A tyrosine on one of the target's helices lies midway along this site, with a shallow-looking mix of nonpolar and polar side chains to either side. The target is a cobalamin B12-binding domain protein from Methanohalophilus, and the binder is a 90-residue minibinder that meets it with two helices. All structures and binding outcomes here are computed, not measured.

Target: MDRLNKNKALDFENALLEFDRVHAEQILEDALSENNTFQVIDEIVSPALTRIGTAWDTGEIALSQNYMAGKIAEQLMDEILPAESPERIAYPKIAITTLGDYHMLGKKVVTSMLRTTGHSIKEYDSMNLDQLVEKLNEDGIDLLLTSTLMLNIALKIRELKKHMDKKGLKTKVIAGGAPFLFDDMLYREVGADYMARTSSDVYKLIDQYKEEVHK

Starting binder: EEERRREEAIEQLAMMLEQLKALAEMLEEMKEAIKEFLEDDDDKGDEKQKKNLKFILEVVDEALEDLEEMIEEMEEFLEEEIEEEERRRR

Folding the sequences together gives this model.
Amino acid sequence: MDRLNKNKALDFENALLEFDRVHAEQILEDALSENNTFQVIDEIVSPALTRIGTAWDTGEIALSQNYMAGKIAEQLMDEILPAESPERIAYPKIAITTLGDYHMLGKKVVTSMLRTTGHSIKEYDSMNLDQLVEKLNEDGIDLLLTSTLMLNIALKIRELKKHMDKKGLKTKVIAGGAPFLFDDMLYREVGADYMARTSSDVYKLIDQYKEEVHK
Amino acid sequence: EEERRREEAIEQLAMMLEQLKALAEMLEEMKEAIKEFLEDDDDKGDEKQKKNLKFILEVVDEALEDLEEMIEEMEEFLEEEIEEEERRRR
């Protein structure tokens, strides 16, 4: 169990879903008066966003509720932990790319969720595979999320992994997007290390990555 | 088979685009309703409610900016895919 009251995470979730930014802010301010920022993120913000994302994935809430809740949370957390703050979580280093596919709502949601929960995430778009691999190396990226819709774009992960291997990169690749939902073996076929079925899966995969690296 | 999966992905993109446009319309209506409420002075709500609605208005403005950008990019991408498909059939 977390050190903060589970009811506070539920209260925060409900305030977000009711579009009550004033109450949501009060909950965070009260928690921050006795706890550090990362305790509040781990015990209140991350659980609430995970539950909201799951509720949307299962059809329990409307798109408008999920999107607005996410934007309210993002705005509140930008005030507490600005995007350029050195206090942001340094490990693992995370990047996201569409590999030239369109910019999807899913990419925006995942990026927002990670930033709202204290992560720094870099977006790599408008570049070819050689440029992408160079950025991965220069920035020391540990986890690369891929968000794709078109099968021909998703298959580019195979060539990406070849370029990464040639450079000796140890970056792990998370395969995400519709092609991977339609064929649950595809991520292995293209050489990705993990597959995300939903945007909320990303938190579980970060935890899994940390455990596998510490072995 | 690959061509069929491509057509299905384009259909999913088109459906998602329509959902984003509907969301943007809903947010525009919410924005106008909030503005009207805030312009009607003093006796329509307590100070906490008015403070909250002003914050929500800012969130809605930011959300609409993000949605407009996404919609534009998806429309451009979808249009390019349709034109390429028509070119290939010729």

Substitutions are always in the binder, and each mutant is compared with the parent, the best design so far.

## Mutant 1: E2N/I56G

E2 only grazes the target, while I56 in helix 2 rests against target F19 and I72. Predicted binding is reduced, and no reliable complex emerges. Glycine removes a nonpolar contact and tends to destabilize helices, making it the likelier cause.

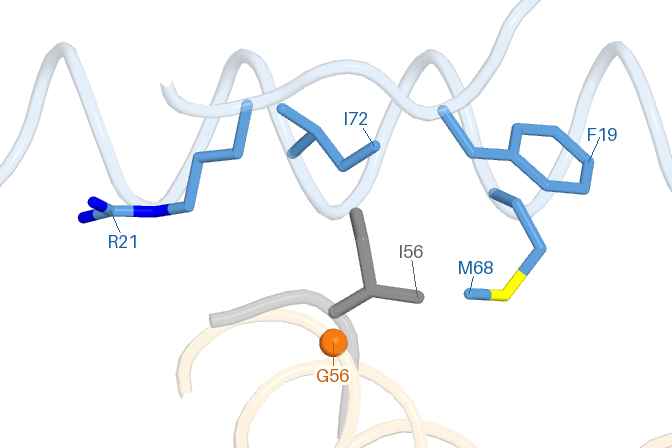
I56G near target F19 and I72, with the old side chain gray, the new one orange and target residues blue. Dashes in these pictures mark polar contacts in a single prediction; the text counts only contacts that most of the models share.

## Mutant 2: A9E/I56V/M70E

A9 lies against target L149 and M150, I56 against target F19 and I72, and M70 against target L105 and K108. The mutant is a poorer predicted binder, with an uncertain pose. Shortening I56 or charging position 70 could each cost nonpolar contact.

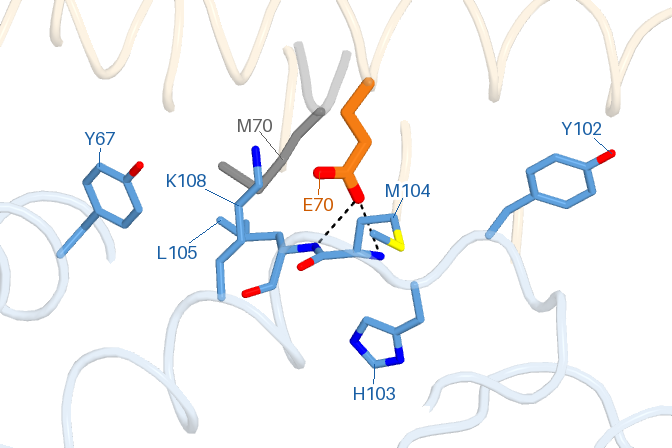
M70E with target Y67, M104, L105 and K108.

## Mutant 3: A9F/M70W

Aromatics replace A9, beside target L149 and M150, and M70, beside target L105 and K108. Predicted affinity falls. F9 shifts to target L151, P179 and F182, and W70 keeps only L105, suggesting that the rings fit the original spaces poorly.

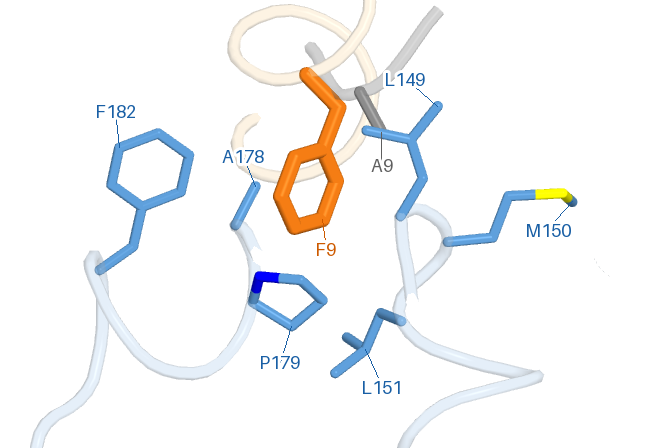
A9F among target L149, M150, L151, P179 and F182.

## Mutant 4: L13I

L13 in helix 1 touches target Y102 and L149. Predicted binding is essentially unchanged, and the parent stays. Isoleucine keeps L149 but loses Y102, so that ring contact seems dispensable here.

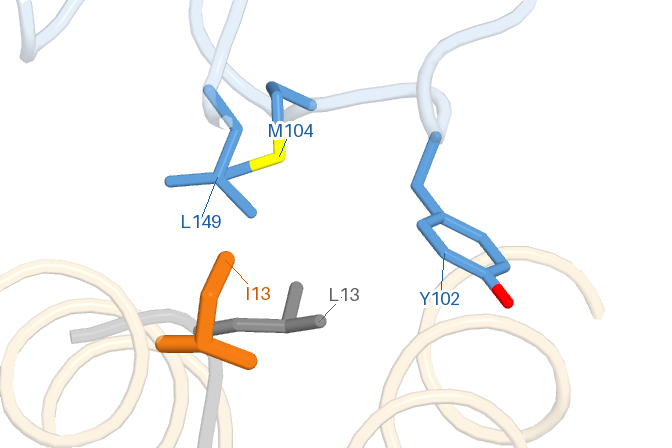
L13I beside target Y102 and L149.

## Mutant 5: N52H/E81M

N52 hydrogen-bonds to the backbone of target F19, R21 and V22, while E81 just brushes target M150. The mutant is predicted to bind much worse and has no dependable pose. Asparagine's small amide both donates and accepts hydrogen bonds, in a geometry histidine probably cannot copy, though N52H is not tested alone.

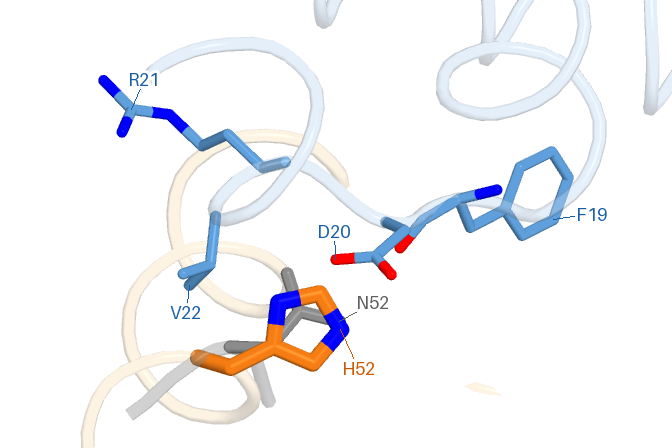
N52H, laid onto the parent's pose, with target F19, D20, R21 and V22.

## Mutant 6: F55D/D66L

F55 covers target R21 and V22, and D66 forms a salt bridge with target K71. The pair is computed to be strongly unfavorable, leaving the binder's placement unresolved. Losing either the aromatic surface or the charge pair could be responsible.

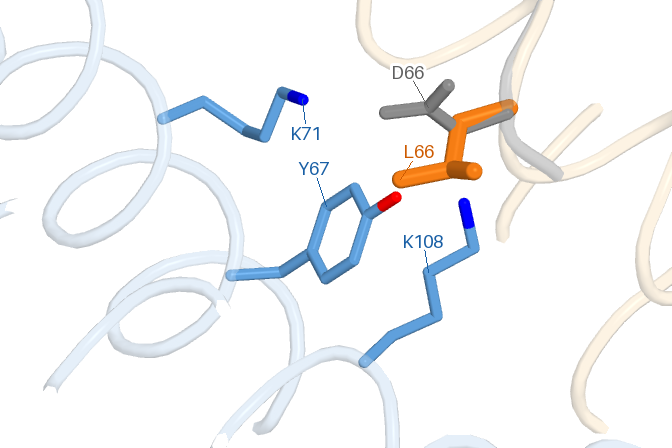
D66L, superposed on the parent's pose, near target Y67, K71 and K108.

## Mutant 7: A9E/V60A

A9 contacts target L149 and M150, and V60 contacts target M68. Predicted binding is improved, and this becomes the parent. E9 keeps M150 and hydrogen-bonds to the backbone of target L151. A60 largely withdraws from M68, while binder M16 gains target L149. The hydrogen bond is a plausible benefit, but the substitutions are not separated. Mutant 2 also carried A9E, so its trouble more likely lay with I56V or M70E.

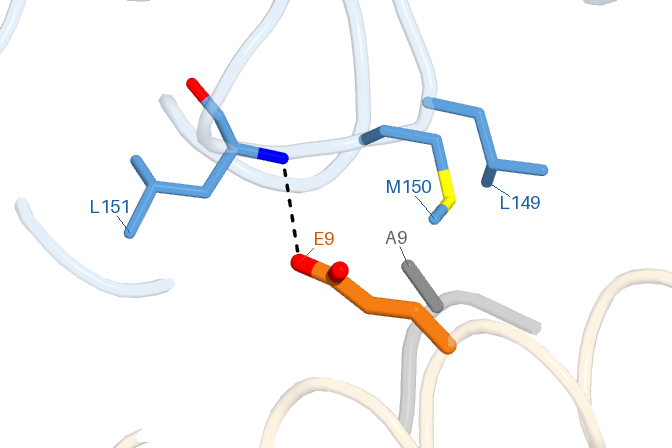
A9E beside target L149, M150 and L151.

## Mutant 8: R6L/E73Y/F77Q

In the new parent, R6 has no lasting target contact, E73 touches target Y102, and F77 touches both Y102 and target M150. Predicted affinity falls sharply. L6 stays uninvolved and Y73 adds target M104, but Q77 loses M150 and binder M70 loses target K108. Replacing the ring at 77 with a polar group may be the main cost.

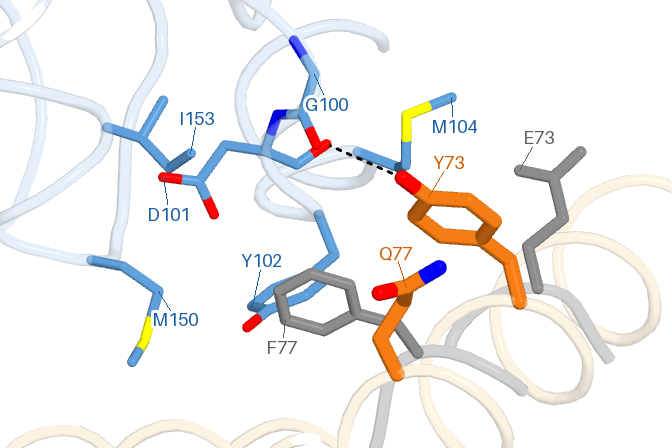
F77Q and E73Y around target Y102, M104 and M150.

## Mutant 9: E9W/M16W/L20M

E9 holds target M150 and the L151 backbone, M16 touches target L149, and L20 skims target L105. This is a far poorer predicted binder, without a trustworthy pose. Tryptophan cannot replace the carboxylate's hydrogen bond, and two large rings may crowd helix 1.

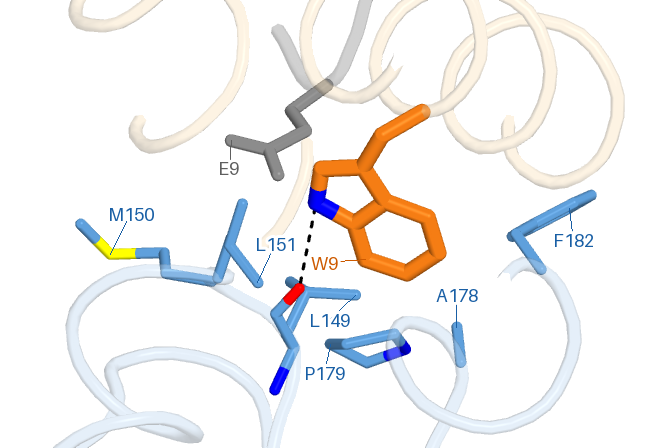
E9W near target L149, M150, L151 and F182.

## Mutant 10: V59I

V59 in helix 2 sits against target M68, K71 and I72. The substitution is computed to be favorable and is carried forward. I59 keeps all three contacts and reaches target Q75, while binder A60 regains M68. One extra carbon probably fills spare room while preserving valine's branched shape.

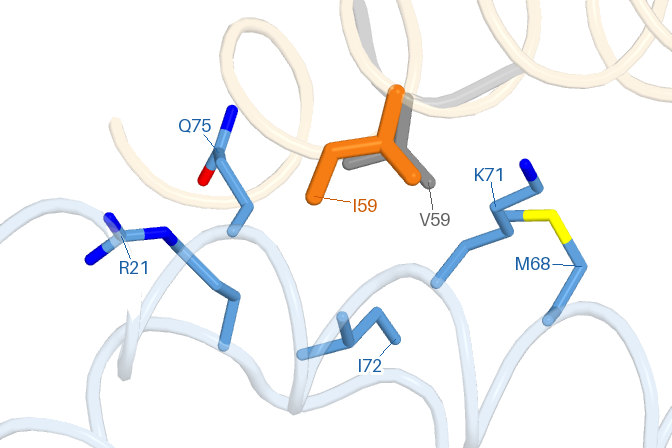
V59I against target M68, K71, I72 and Q75.

## Mutant 11: Q19E/L23A/E73Y

Q19 has no consistent partner, L23 lies against target L63, S64 and Y67, and E73 now only grazes target Y102 and M104. The mutant is predicted to bind better and becomes the parent. E19 hydrogen-bonds to target W56 and touches L63, A23 keeps L63 and S64, and Y73 leans on Y102. Binder M26 and L27 also gain S64, hinting that alanine lets helix 1 settle closer. The indole hydrogen bond and aromatic contact may help too, but no single substitution can be credited.

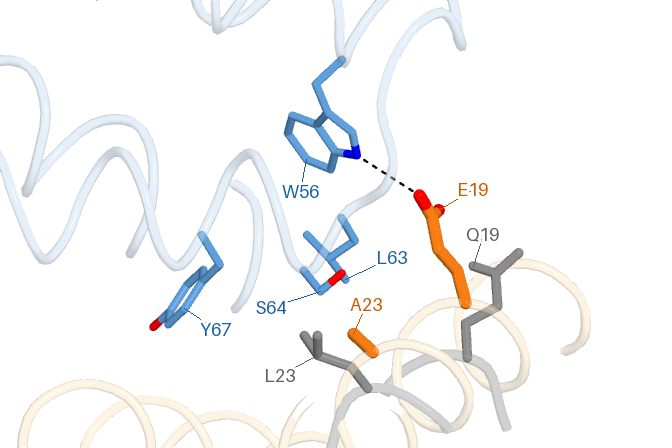
L23A and Q19E with target W56, L63, S64 and Y67.

## Mutant 12: R5W/A63F

R5 touches target L151, and binder A63 faces target Y67. Predicted binding is greatly reduced. W5 adds target F182 and F63 spreads over target S64, Y67 and M68, but binder M16, A23 and K51 each lose a contact. The added bulk may displace the helices.

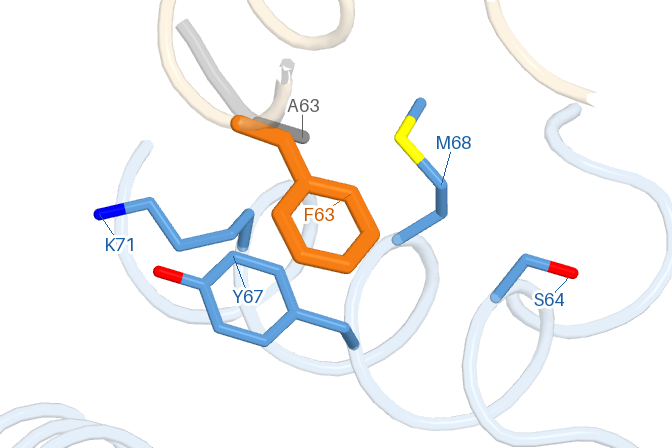
A63F with target S64, Y67, M68 and K71.

## Mutant 13: A63F

Here the alanine facing target Y67 is replaced alone. Predicted affinity falls steeply. F63 reaches target L63, S64, Y67 and L105, yet binder E19 loses target W56 and L63, and binder M16 loses target H103. The ring seems to wedge helix 1 away, and could by itself explain mutant 12.

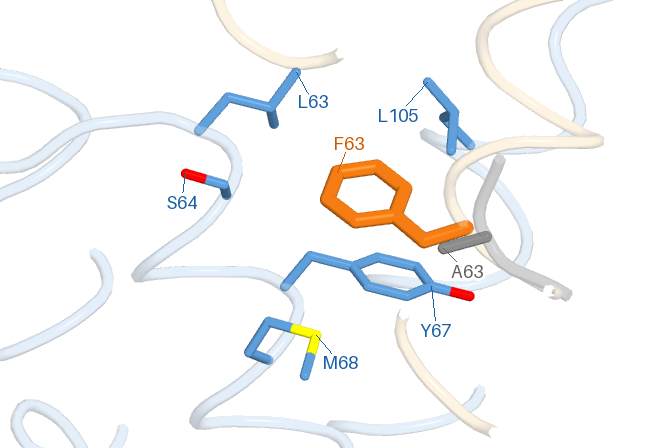
A63F among target L63, S64, Y67 and L105, with the parent laid onto the new pose.

## Mutant 14: M30L

M30 in helix 1 rests on target F19. Predicted binding is about the same, and the parent is retained. Leucine keeps that contact, so either nonpolar side chain appears adequate.

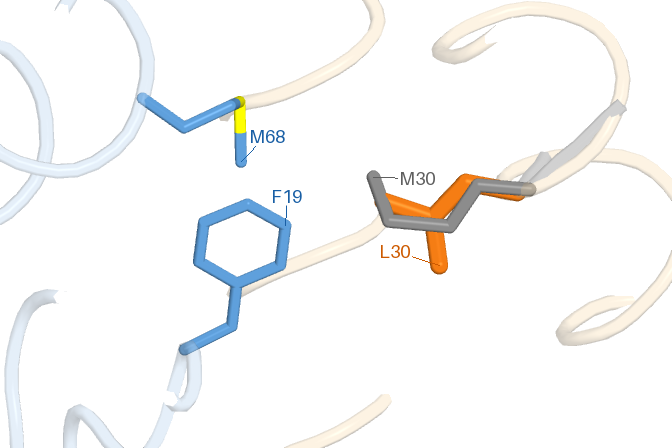
M30L near target F19 and M68.

## Mutant 15: E8F/M30L/A63F

E8 makes no persistent contact, M30 touches target F19, and A63 touches target Y67. The mutant is predicted to bind far worse. F8 finds target A178 and F182, L30 keeps F19, and F63 meets target L63 and Y67, while binder L13, K51 and N52 each lose a contact. As M30L is neutral alone, A63F is again the likely cause.

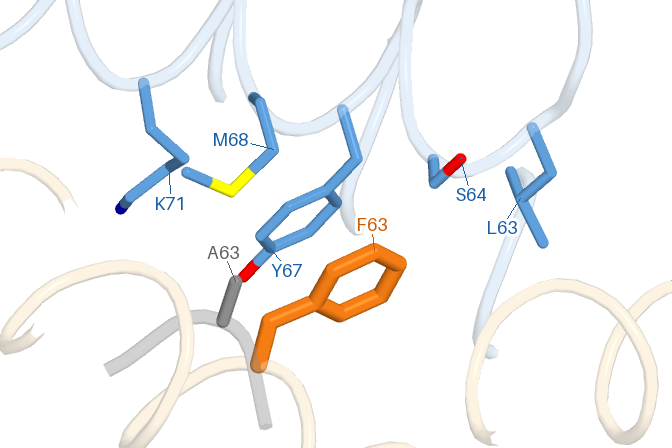
A63F beside target L63, S64, Y67 and M68.

## Mutant 16: R5Y/M26H

R5 contacts target L151, and M26 contacts target S64. Predicted binding is effectively unchanged, so neither substitution is kept. Both new rings make only glancing contact, suggesting that these positions contribute little.

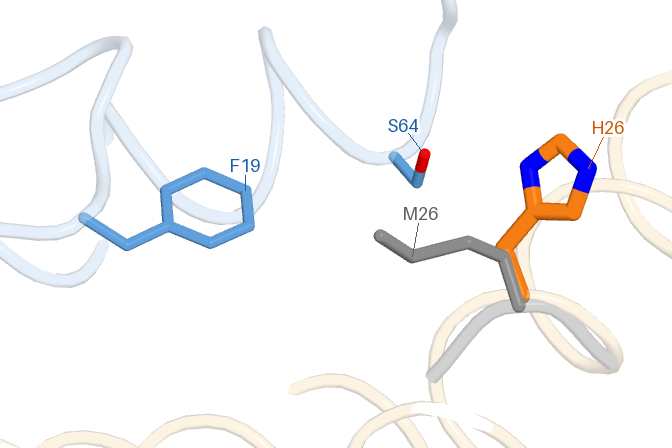
M26H near target F19 and S64.

## Mutant 17: L20N/M26L/E62L

L20 now lies against target L63, M26 touches target S64, and E62 brushes target K71. The combination is computed to be very unfavorable. All three new side chains hardly reach the target. Since position 26 tolerated histidine, likelier costs are a polar amide among leucines at 20 or the loss of negative charge near K71.

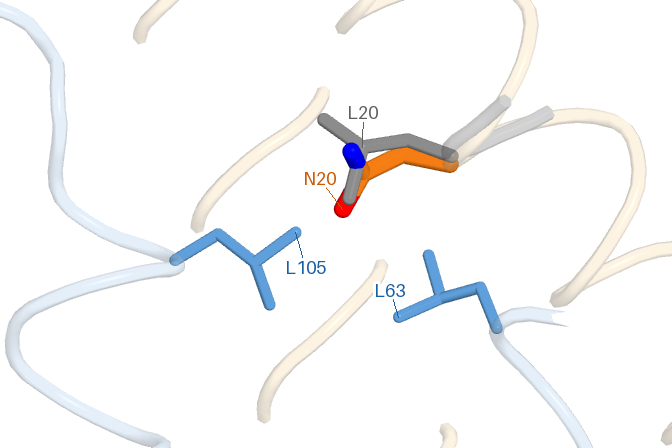
L20N near target L63 and L105.

## What the target wants

The best design is mutant 11, which carries A9E/Q19E/L23A/V59I/V60A/E73Y. It is a far better predicted binder than the start, with a confidently modelled interface.

Final binder: EEERRREEEIEQLAMMLEELKAAAEMLEEMKEAIKEFLEDDDDKGDEKQKKNLKFILEIADEALEDLEEMIEYMEEFLEEEIEEEERRRR

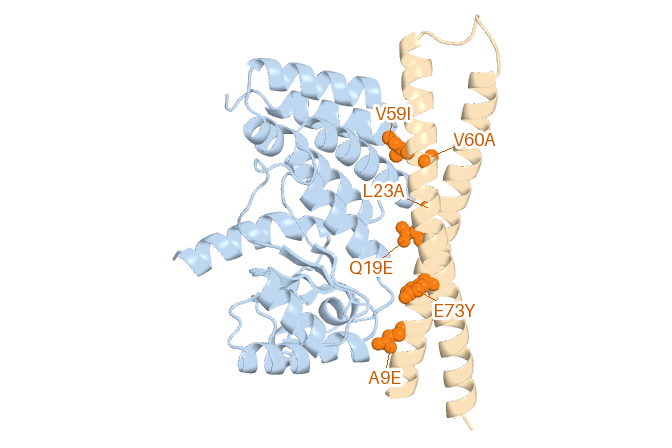
The final complex, with the target pale blue, the binder pale orange and side chains that differ from the start as orange spheres.

The predictions favor medium-sized nonpolar side chains against the target's helices: isoleucine at binder 56 and 59 around target I72, leucine at 20 against target L63, and methionine at 70 against target L105. Aromatics appear suited to binder 73 and 77, beside target Y102, and to 55, over target R21. The favored polar anchors are binder N52 on the backbone of target F19, R21 and V22, E9 on the target L151 backbone, E19 on target W56, and D66 on target Y67 and K71. Binder 13 and 30 accept similar nonpolar replacements, and 5 and 26 seem permissive.

Most of these preferences are inferred from combined substitutions. The clearest single results favor isoleucine over valine at 59 and alanine over phenylalanine at 63, facing target Y67. Alanine also fits at 23 and 60. The predictions argue against large rings at 9, 63 and 70, against shrinking I56, and against removing the polar anchors. New contacts from a bulky side chain can come at the expense of the fit elsewhere.